The starting design is a nanobody against the hemagglutinin protein HagB from Flavobacteriales, and it sits on a largely hydrophobic patch of the target's helices.

Target sequence: MKNLHFNSRITEVGDVANRLAVLYKGTTTLQDDAFLKNLLSEVQTQGDAITEAIKKDKAVSKLEDADAERDEAIRVLDKMLKAYEVFPVENTKAHGQKIATIFKKYGVKITEENYSSESNLIDSLLKELSASEVQASVTALSGVSEAIAQIRTTQEEFARLRLQYEEAFTENLSKVSASSLRKPLLGLINKKLIPYLVAMTLVDGAKYTAFADKVAKIIDDMNEVVKARGKKK

Starting nanobody: EVQLVESGGGQVETGGSLRLSCQASGSTDTILFVAWFRQRPGKEREFVATILGWADFTTYGSSVKGRFTISRDNAKSTVYLQMNSLKPEDTAVYYCYAYLEDGESWGQGTQVTVSS

Computed backbone of the complex, before any changes:
Amino acid sequence: MKNLHFNSRITEVGDVANRLAVLYKGTTTLQDDAFLKNLLSEVQTQGDAITEAIKKDKAVSKLEDADAERDEAIRVLDKMLKAYEVFPVENTKAHGQKIATIFKKYGVKITEENYSSESNLIDSLLKELSASEVQASVTALSGVSEAIAQIRTTQEEFARLRLQYEEAFTENLSKVSASSLRKPLLGLINKKLIPYLVAMTLVDGAKYTAFADKVAKIIDDMNEVVKARGKKK
Amino acid sequence: EVQLVESGGGQVETGGSLRLSCQASGSTDTILFVAWFRQRPGKEREFVATILGWADFTTYGSSVKGRFTISRDNAKSTVYLQMNSLKPEDTAVYYCYAYLEDGESWGQGTQVTVSS
């Protein structure tokens, strides 16, 4: 039985672990082997930990993208107001100066704040821009209403994603990275599970060979994926 | 690389006992399990006993279970096979086998002869 390749990616090692755990659960003839059961339970636990760490890393990336989108929306309004406050038509310039005075209380620098501070500052900005005495100027400036709506939309999306992240993950961001979980799981498969199955096929081939062959198939198929990837390196 | 040297074979009467030793040398930290096999006259090589390198897990062939005990001494890099209640059917060449991280190794074998 070949080992799972040491160059297997975190996602590939996790996929093999999950498939091995599922295979074992479907193998009724081996449920009485407590040693094997404990090995595959540990394989499942470590596979689940990789899956959870990848979800967390992906969720962090989504929050960063959503923050970048609201930052860009703020920069668009800033650029528009800089143009309107010097506009060559006096009535348009007056409206531009009124809205620009409100915006400058916050400034584009709010995009550099931490998530909580930026969210609070955006909410305060949007509240001032929604005031009834400001709406005539917002309406008079082509595109400004749409730019304000985009800030509101990106702020709402960021808040939604942040709440989903906080509800799904109760631990801080410095806990466990996916990259630290790869080597332990690879070692569990290659240095514990595989040797156990090799030994047990020697002891009782009639009981273990069918399961061992299916385990070997899962590993061999993943090793073909890893080998094919190395060709163009 | 791992080299295996068996010792402790010999002649014994039915009902007697022998203790085989398998001393490992070289990269012994790469051993994942050790097994004993035997080849009886005119028969194929058959499994006798195994012990995992990383756990206190042992198992035995049905014909020796309850009579043979496999153990190890990690400080001496040695695996033992205690053979009790020996029968003429136990007459064989006994081989030590090591399954390694990157390969396998066999000993040269030691003769056990059980007389009537």

All structures and outcomes here are computed rather than measured, with binding predicted by scoring modelled interfaces. Numbering runs sequentially along each chain and follows no antibody scheme.

The binder's Phe33, in CDR1, lies against target Pro195, Val198, Ala199 and Leu202. CDR2 gathers around target Phe35, while the binder's framework residues Phe37 and Phe47 cover target Leu202. From CDR3, Glu101 forms a salt bridge with target Lys191.

## Design 1: F33Y+L52G

Problem: Binder Phe33 spans the target helix from Pro195 to Leu202, and binder Leu52 touches target Phe35. What does F33Y+L52G do?

Solution: Predicted affinity decreases sharply, and no reliable pose emerges. Tyrosine may push a hydroxyl into a nonpolar patch, while glycine removes a packing side chain, but either swap could be responsible. The starting design remains the incumbent.

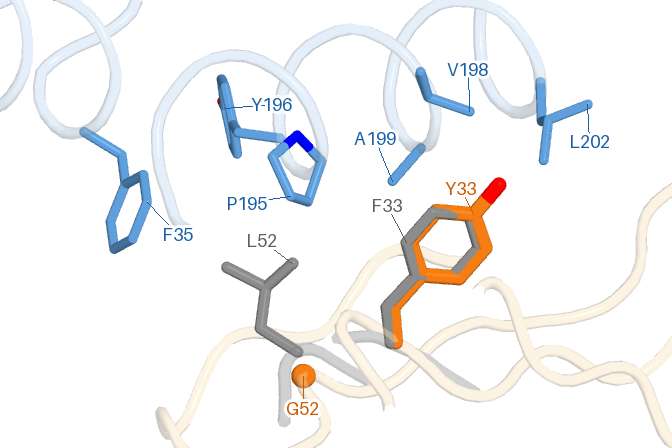
F33Y+L52G is laid onto the earlier pose, with old side chains gray, new ones orange, and target residues including Phe35, Pro195 and Leu202 blue. Each close-up shows one of several predicted models, with close polar atoms joined by dashes; some don't hold up in repeat predictions, and the text doesn't count them.

## Design 2: W54N+Y99W

Problem: In CDR2, Trp54 contacts target Phe35, Leu39 and Lys192 and hydrogen-bonds to the Lys191 backbone. In CDR3, Tyr99 rests on target Pro195 and Val198. How does W54N+Y99W fare?

Solution: It is predicted to bind more tightly and becomes the incumbent. Trp99 keeps both contacts and adds target Ile194. Asn54 makes no consistent contact, binder Leu32 leaves target Lys191, and binder Leu52 leaves target Phe35. The larger ring at 99 plausibly outweighs those losses, though neither swap is tested alone.

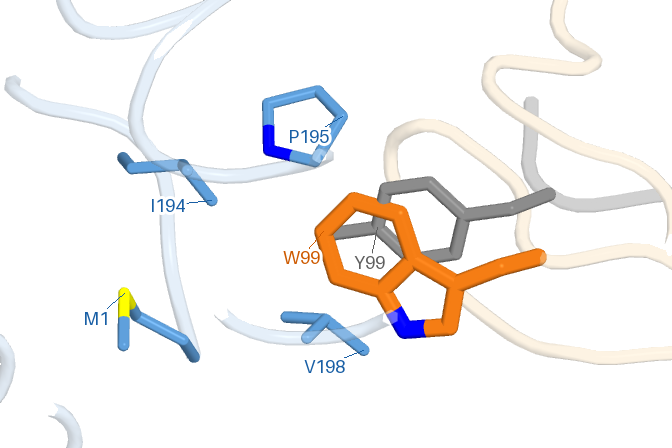
Y99W is shown beside target Ile194, Pro195 and Val198.

## Design 3: D56F+F57W

Problem: In CDR2, Asp56 grazes target Phe35, while Phe57 nestles against target Phe35, Tyr196 and Met200. What comes of adding bulk with D56F+F57W?

Solution: The design scores far below the incumbent. Phe56 meets target Phe35, but Trp57 loses target Met200, and binder Thr59 loses target Val203. The bigger rings may keep the loop from settling against the helix.

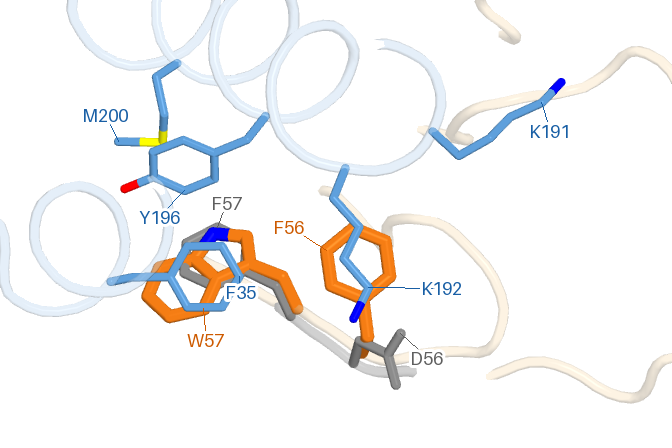
D56F+F57W is shown with target Phe35, Tyr196 and Met200.

## Design 4: L32Y+F57N

Problem: Leu32, in CDR1, touches target Pro195, and binder Phe57 meets target Phe35, Tyr196 and Met200. Does L32Y+F57N help or hurt?

Solution: It is expected to hurt badly, and the binder cannot be placed with confidence. Small, polar asparagine is probably a poor substitute for a ring among hydrophobic neighbours, although Tyr32 may contribute.

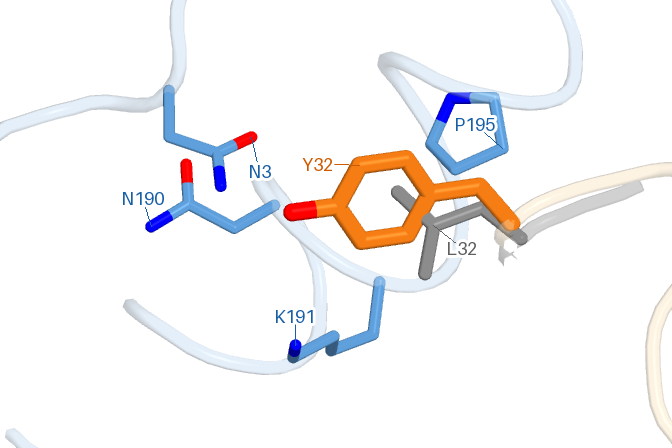
L32Y is laid onto the earlier pose near target Asn190, Lys191 and Pro195.

## Design 5: L32Q

Problem: Binder Leu32 still leans on target Pro195. What happens when L32Q alone makes it polar?

Solution: Predicted affinity increases, and the swap is carried forward. Gln32 touches the same proline, so contacts do not explain the gain. An amide may simply suit a partly exposed position better.

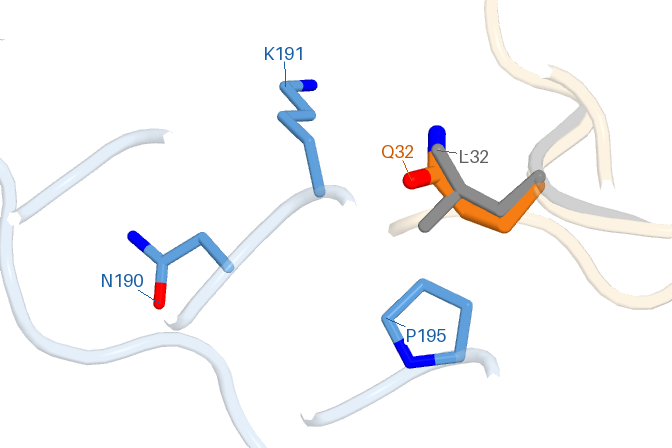
L32Q is shown beside target Asn190, Lys191 and Pro195.

## Design 6: F33S+W99L

Problem: Binder Phe33 and Trp99 both cover target Pro195 and Val198, with Trp99 also reaching Ile194. How does F33S+W99L compare?

Solution: It is predicted to bind much more weakly, with no dependable pose. Removing both rings likely strips away much of the packing along this helix.

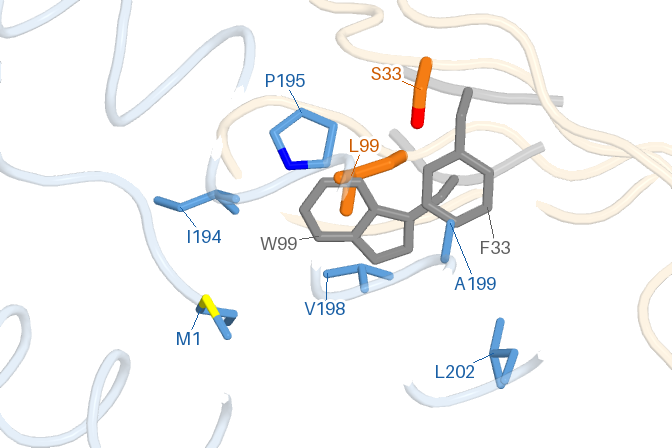
F33S+W99L is shown with target Ile194, Pro195, Val198 and Leu202.

## Design 7: L52A+F57R

Problem: In the incumbent, Leu52 touches target Pro195 and Tyr196, while binder Phe57 contacts target Phe35, Tyr196 and Met200. What follows from L52A+F57R?

Solution: The calculation strongly disfavors it and yields no convincing pose. Alanine offers less surface, and arginine brings charge to a hydrophobic site. Either could undermine the fit.

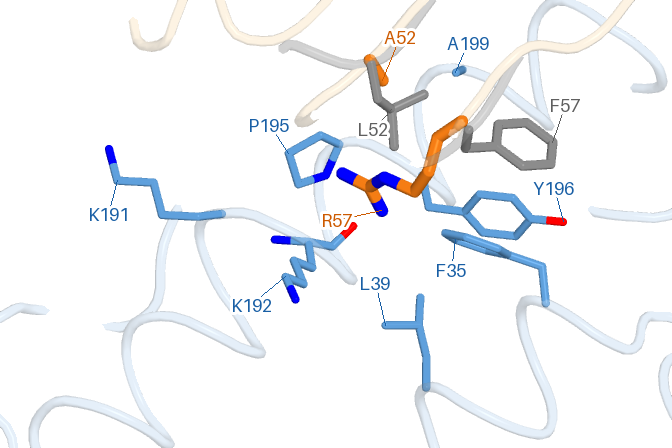
L52A+F57R is laid onto the earlier pose near target Phe35, Pro195 and Tyr196.

## Design 8: L52I+F57I

Problem: The same binder pair shares target Tyr196. What if both stay hydrophobic, as in L52I+F57I?

Solution: Predicted affinity drops steeply, and the pose is uncertain. Hydrophobicity alone seems insufficient: isoleucine branches close to the backbone and reproduces neither leucine's shape nor phenylalanine's flat face.

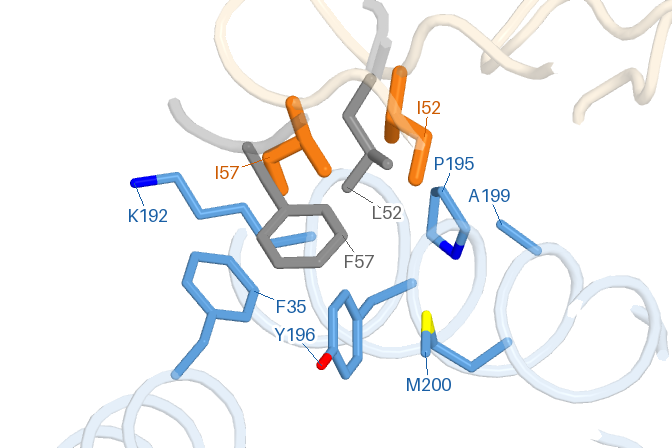
L52I+F57I is shown with target Phe35, Pro195, Tyr196 and Met200.

## Design 9: N54G+D56N

Problem: Binder Asn54 only brushes target Lys191 and Lys192, and binder Asp56 skims target Phe35 and Lys192. What does N54G+D56N change?

Solution: It scores far below the incumbent. Gly54 remains marginal and Asn56 makes no lasting contact, while binder Thr59 and Trp99 lose target Val203 and Pro195, respectively. A looser loop, or less negative charge near the lysines, might shift the whole binder.

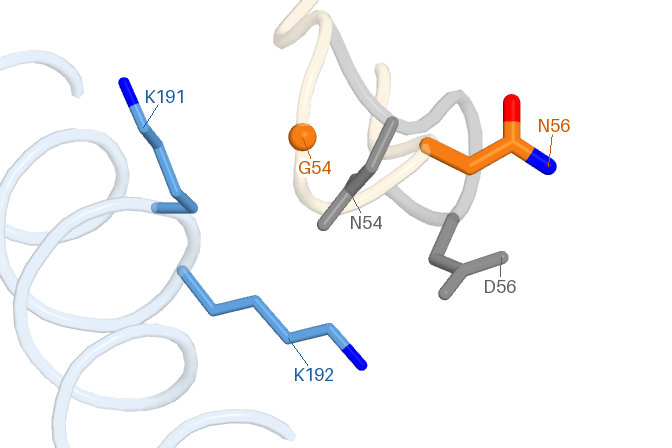
N54G+D56N is shown near target Lys191 and Lys192.

## Design 10: F33S

Problem: Binder Phe33 contacts target Pro195, Val198, Ala199 and Leu202. How does F33S fare by itself?

Solution: It is predicted to bind far more weakly, and no trustworthy pose remains. This swap isolates position 33, where serine is presumably too small and polar to cover the helix.

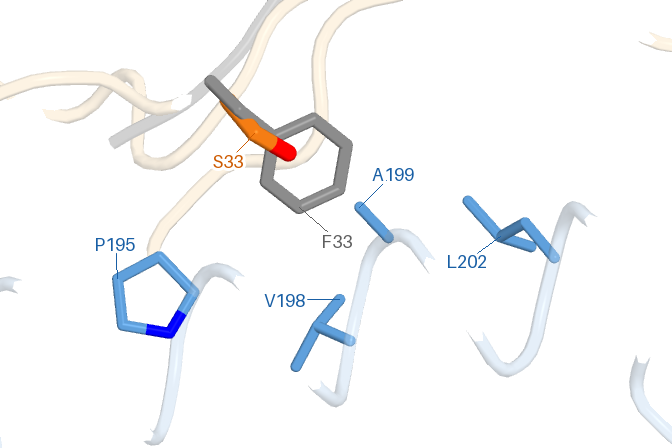
F33S is shown against target Pro195, Val198, Ala199 and Leu202.

## Design 11: F57I+W99D

Problem: Binder Phe57 sits on target Phe35, Tyr196 and Met200, and binder Trp99 on target Ile194, Pro195 and Val198. Where does F57I+W99D lead?

Solution: It is heavily disfavored by the calculation. The binder adopts a different pose, with Ile57 against target Glu72 and Asp99 salt-bridged to target Lys79. Losing both rings and adding a charge probably makes the original patch a poor match.

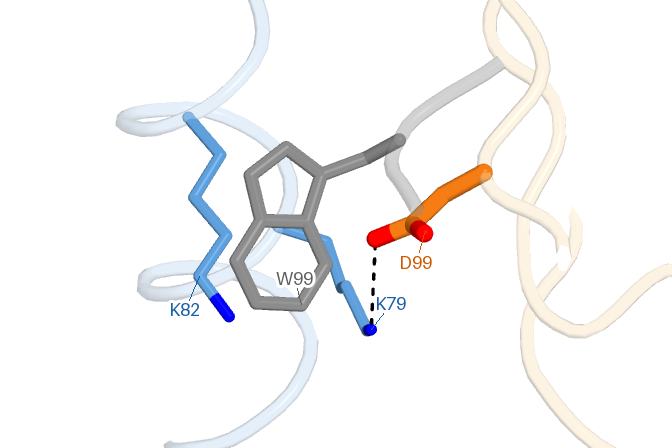
W99D is shown near target Lys79 and Lys82, with the old binder laid onto the new pose.

## Design 12: L52E+T59W

Problem: In CDR2, Leu52 contacts target Pro195 and Tyr196, and Thr59 rests on target Val203. What is the effect of L52E+T59W?

Solution: The pair is expected to hurt greatly, and no clear pose is found. Glutamate may bury an unpaired charge, or tryptophan may crowd a space that fits threonine.

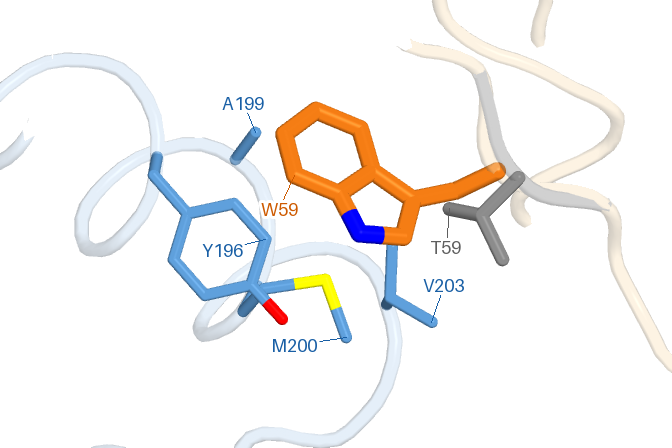
T59W is laid onto the earlier pose near target Ala199, Met200 and Val203.

## Design 13: G53F+A55T

Problem: In the incumbent's CDR2, neither Gly53 nor Ala55 consistently touches the target. How does G53F+A55T compare?

Solution: It is predicted to bind more tightly and takes over as the incumbent. Thr55 contacts target Phe35 and Lys192, and binder Asn54 now lies against target Lys191, hydrogen-bonding to its backbone. Phe53 finds no regular partner on the target, but replacing glycine could stiffen the loop, so either swap may contribute.

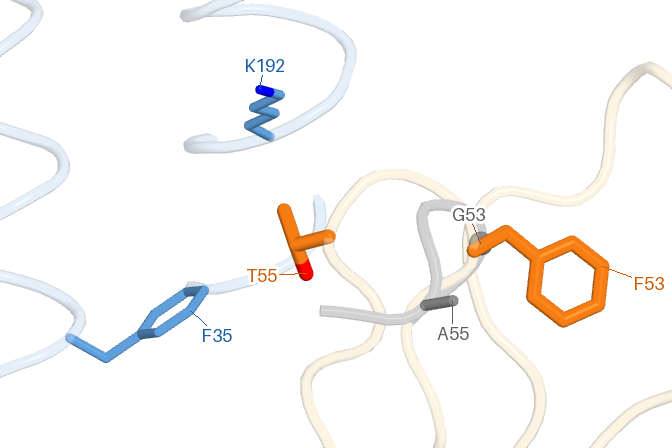
G53F+A55T is shown near target Phe35 and Lys192, with the old binder laid onto the new pose.

## Design 14: E101V

Problem: Binder Glu101 forms a salt bridge with target Lys191. What happens when E101V removes its charge?

Solution: Predicted affinity is essentially unchanged, and the incumbent stays. Val101 gives up the bridge and touches target Asn3. The new contact may compensate, or the bridge may be worth little in water.

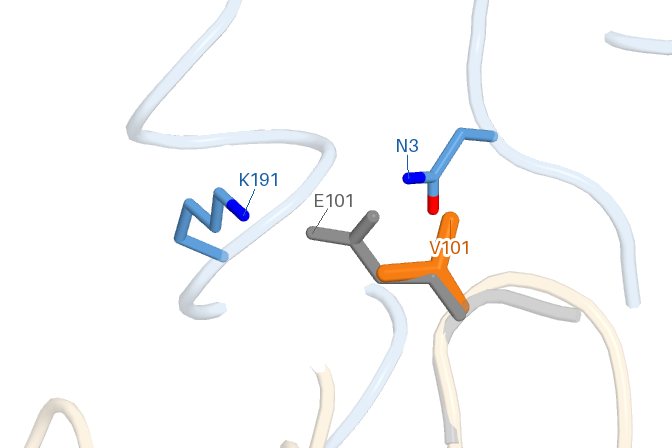
E101V is shown with target Asn3 and Lys191.

## What this target wants

Design 13 is the overall best. It carries L32Q+G53F+W54N+A55T+Y99W, has a confidently modelled interface, and is predicted to bind far more tightly than the start.

Final nanobody: EVQLVESGGGQVETGGSLRLSCQASGSTDTIQFVAWFRQRPGKEREFVATILFNTDFTTYGSSVKGRFTISRDNAKSTVYLQMNSLKPEDTAVYYCYAWLEDGESWGQGTQVTVSS

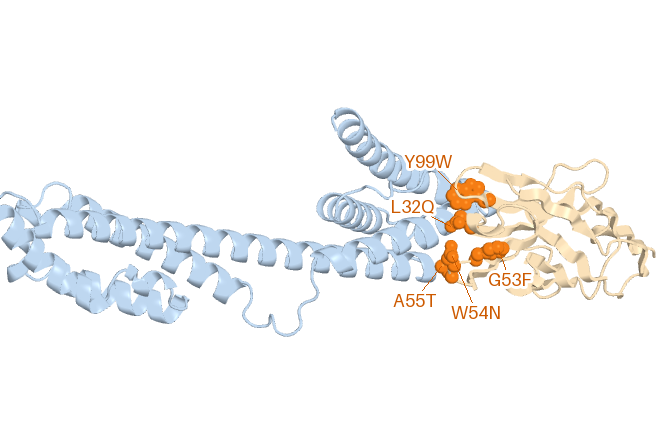
The whole final complex shows the target in pale blue, the binder in pale orange, and side chains that differ from the start as orange spheres.

The predictions favor a binder built around three aromatic side chains: Phe33 along the target helix from Pro195 to Leu202, Phe57 against target Phe35, Tyr196 and Met200, and Trp99 over target Ile194, Pro195 and Val198. Only Phe33 is tested alone, so the case for the other two rests on paired swaps.

Around that core, the favored binder has polar Gln32, nonpolar Leu52 on target Tyr196, and compact Thr59 on target Val203. Its CDR2 combines Phe53, Asn54, Thr55 and Asp56, reaching target Phe35, Lys191 and Lys192. The charge on binder Glu101 appears optional.

The predictions argue against shrinking the aromatic core or putting charge into the hydrophobic patch. Every design that replaces binder Phe57 scores far lower, even with tryptophan or isoleucine, which suggests that this surface rewards the shape of a side chain as well as its hydrophobicity.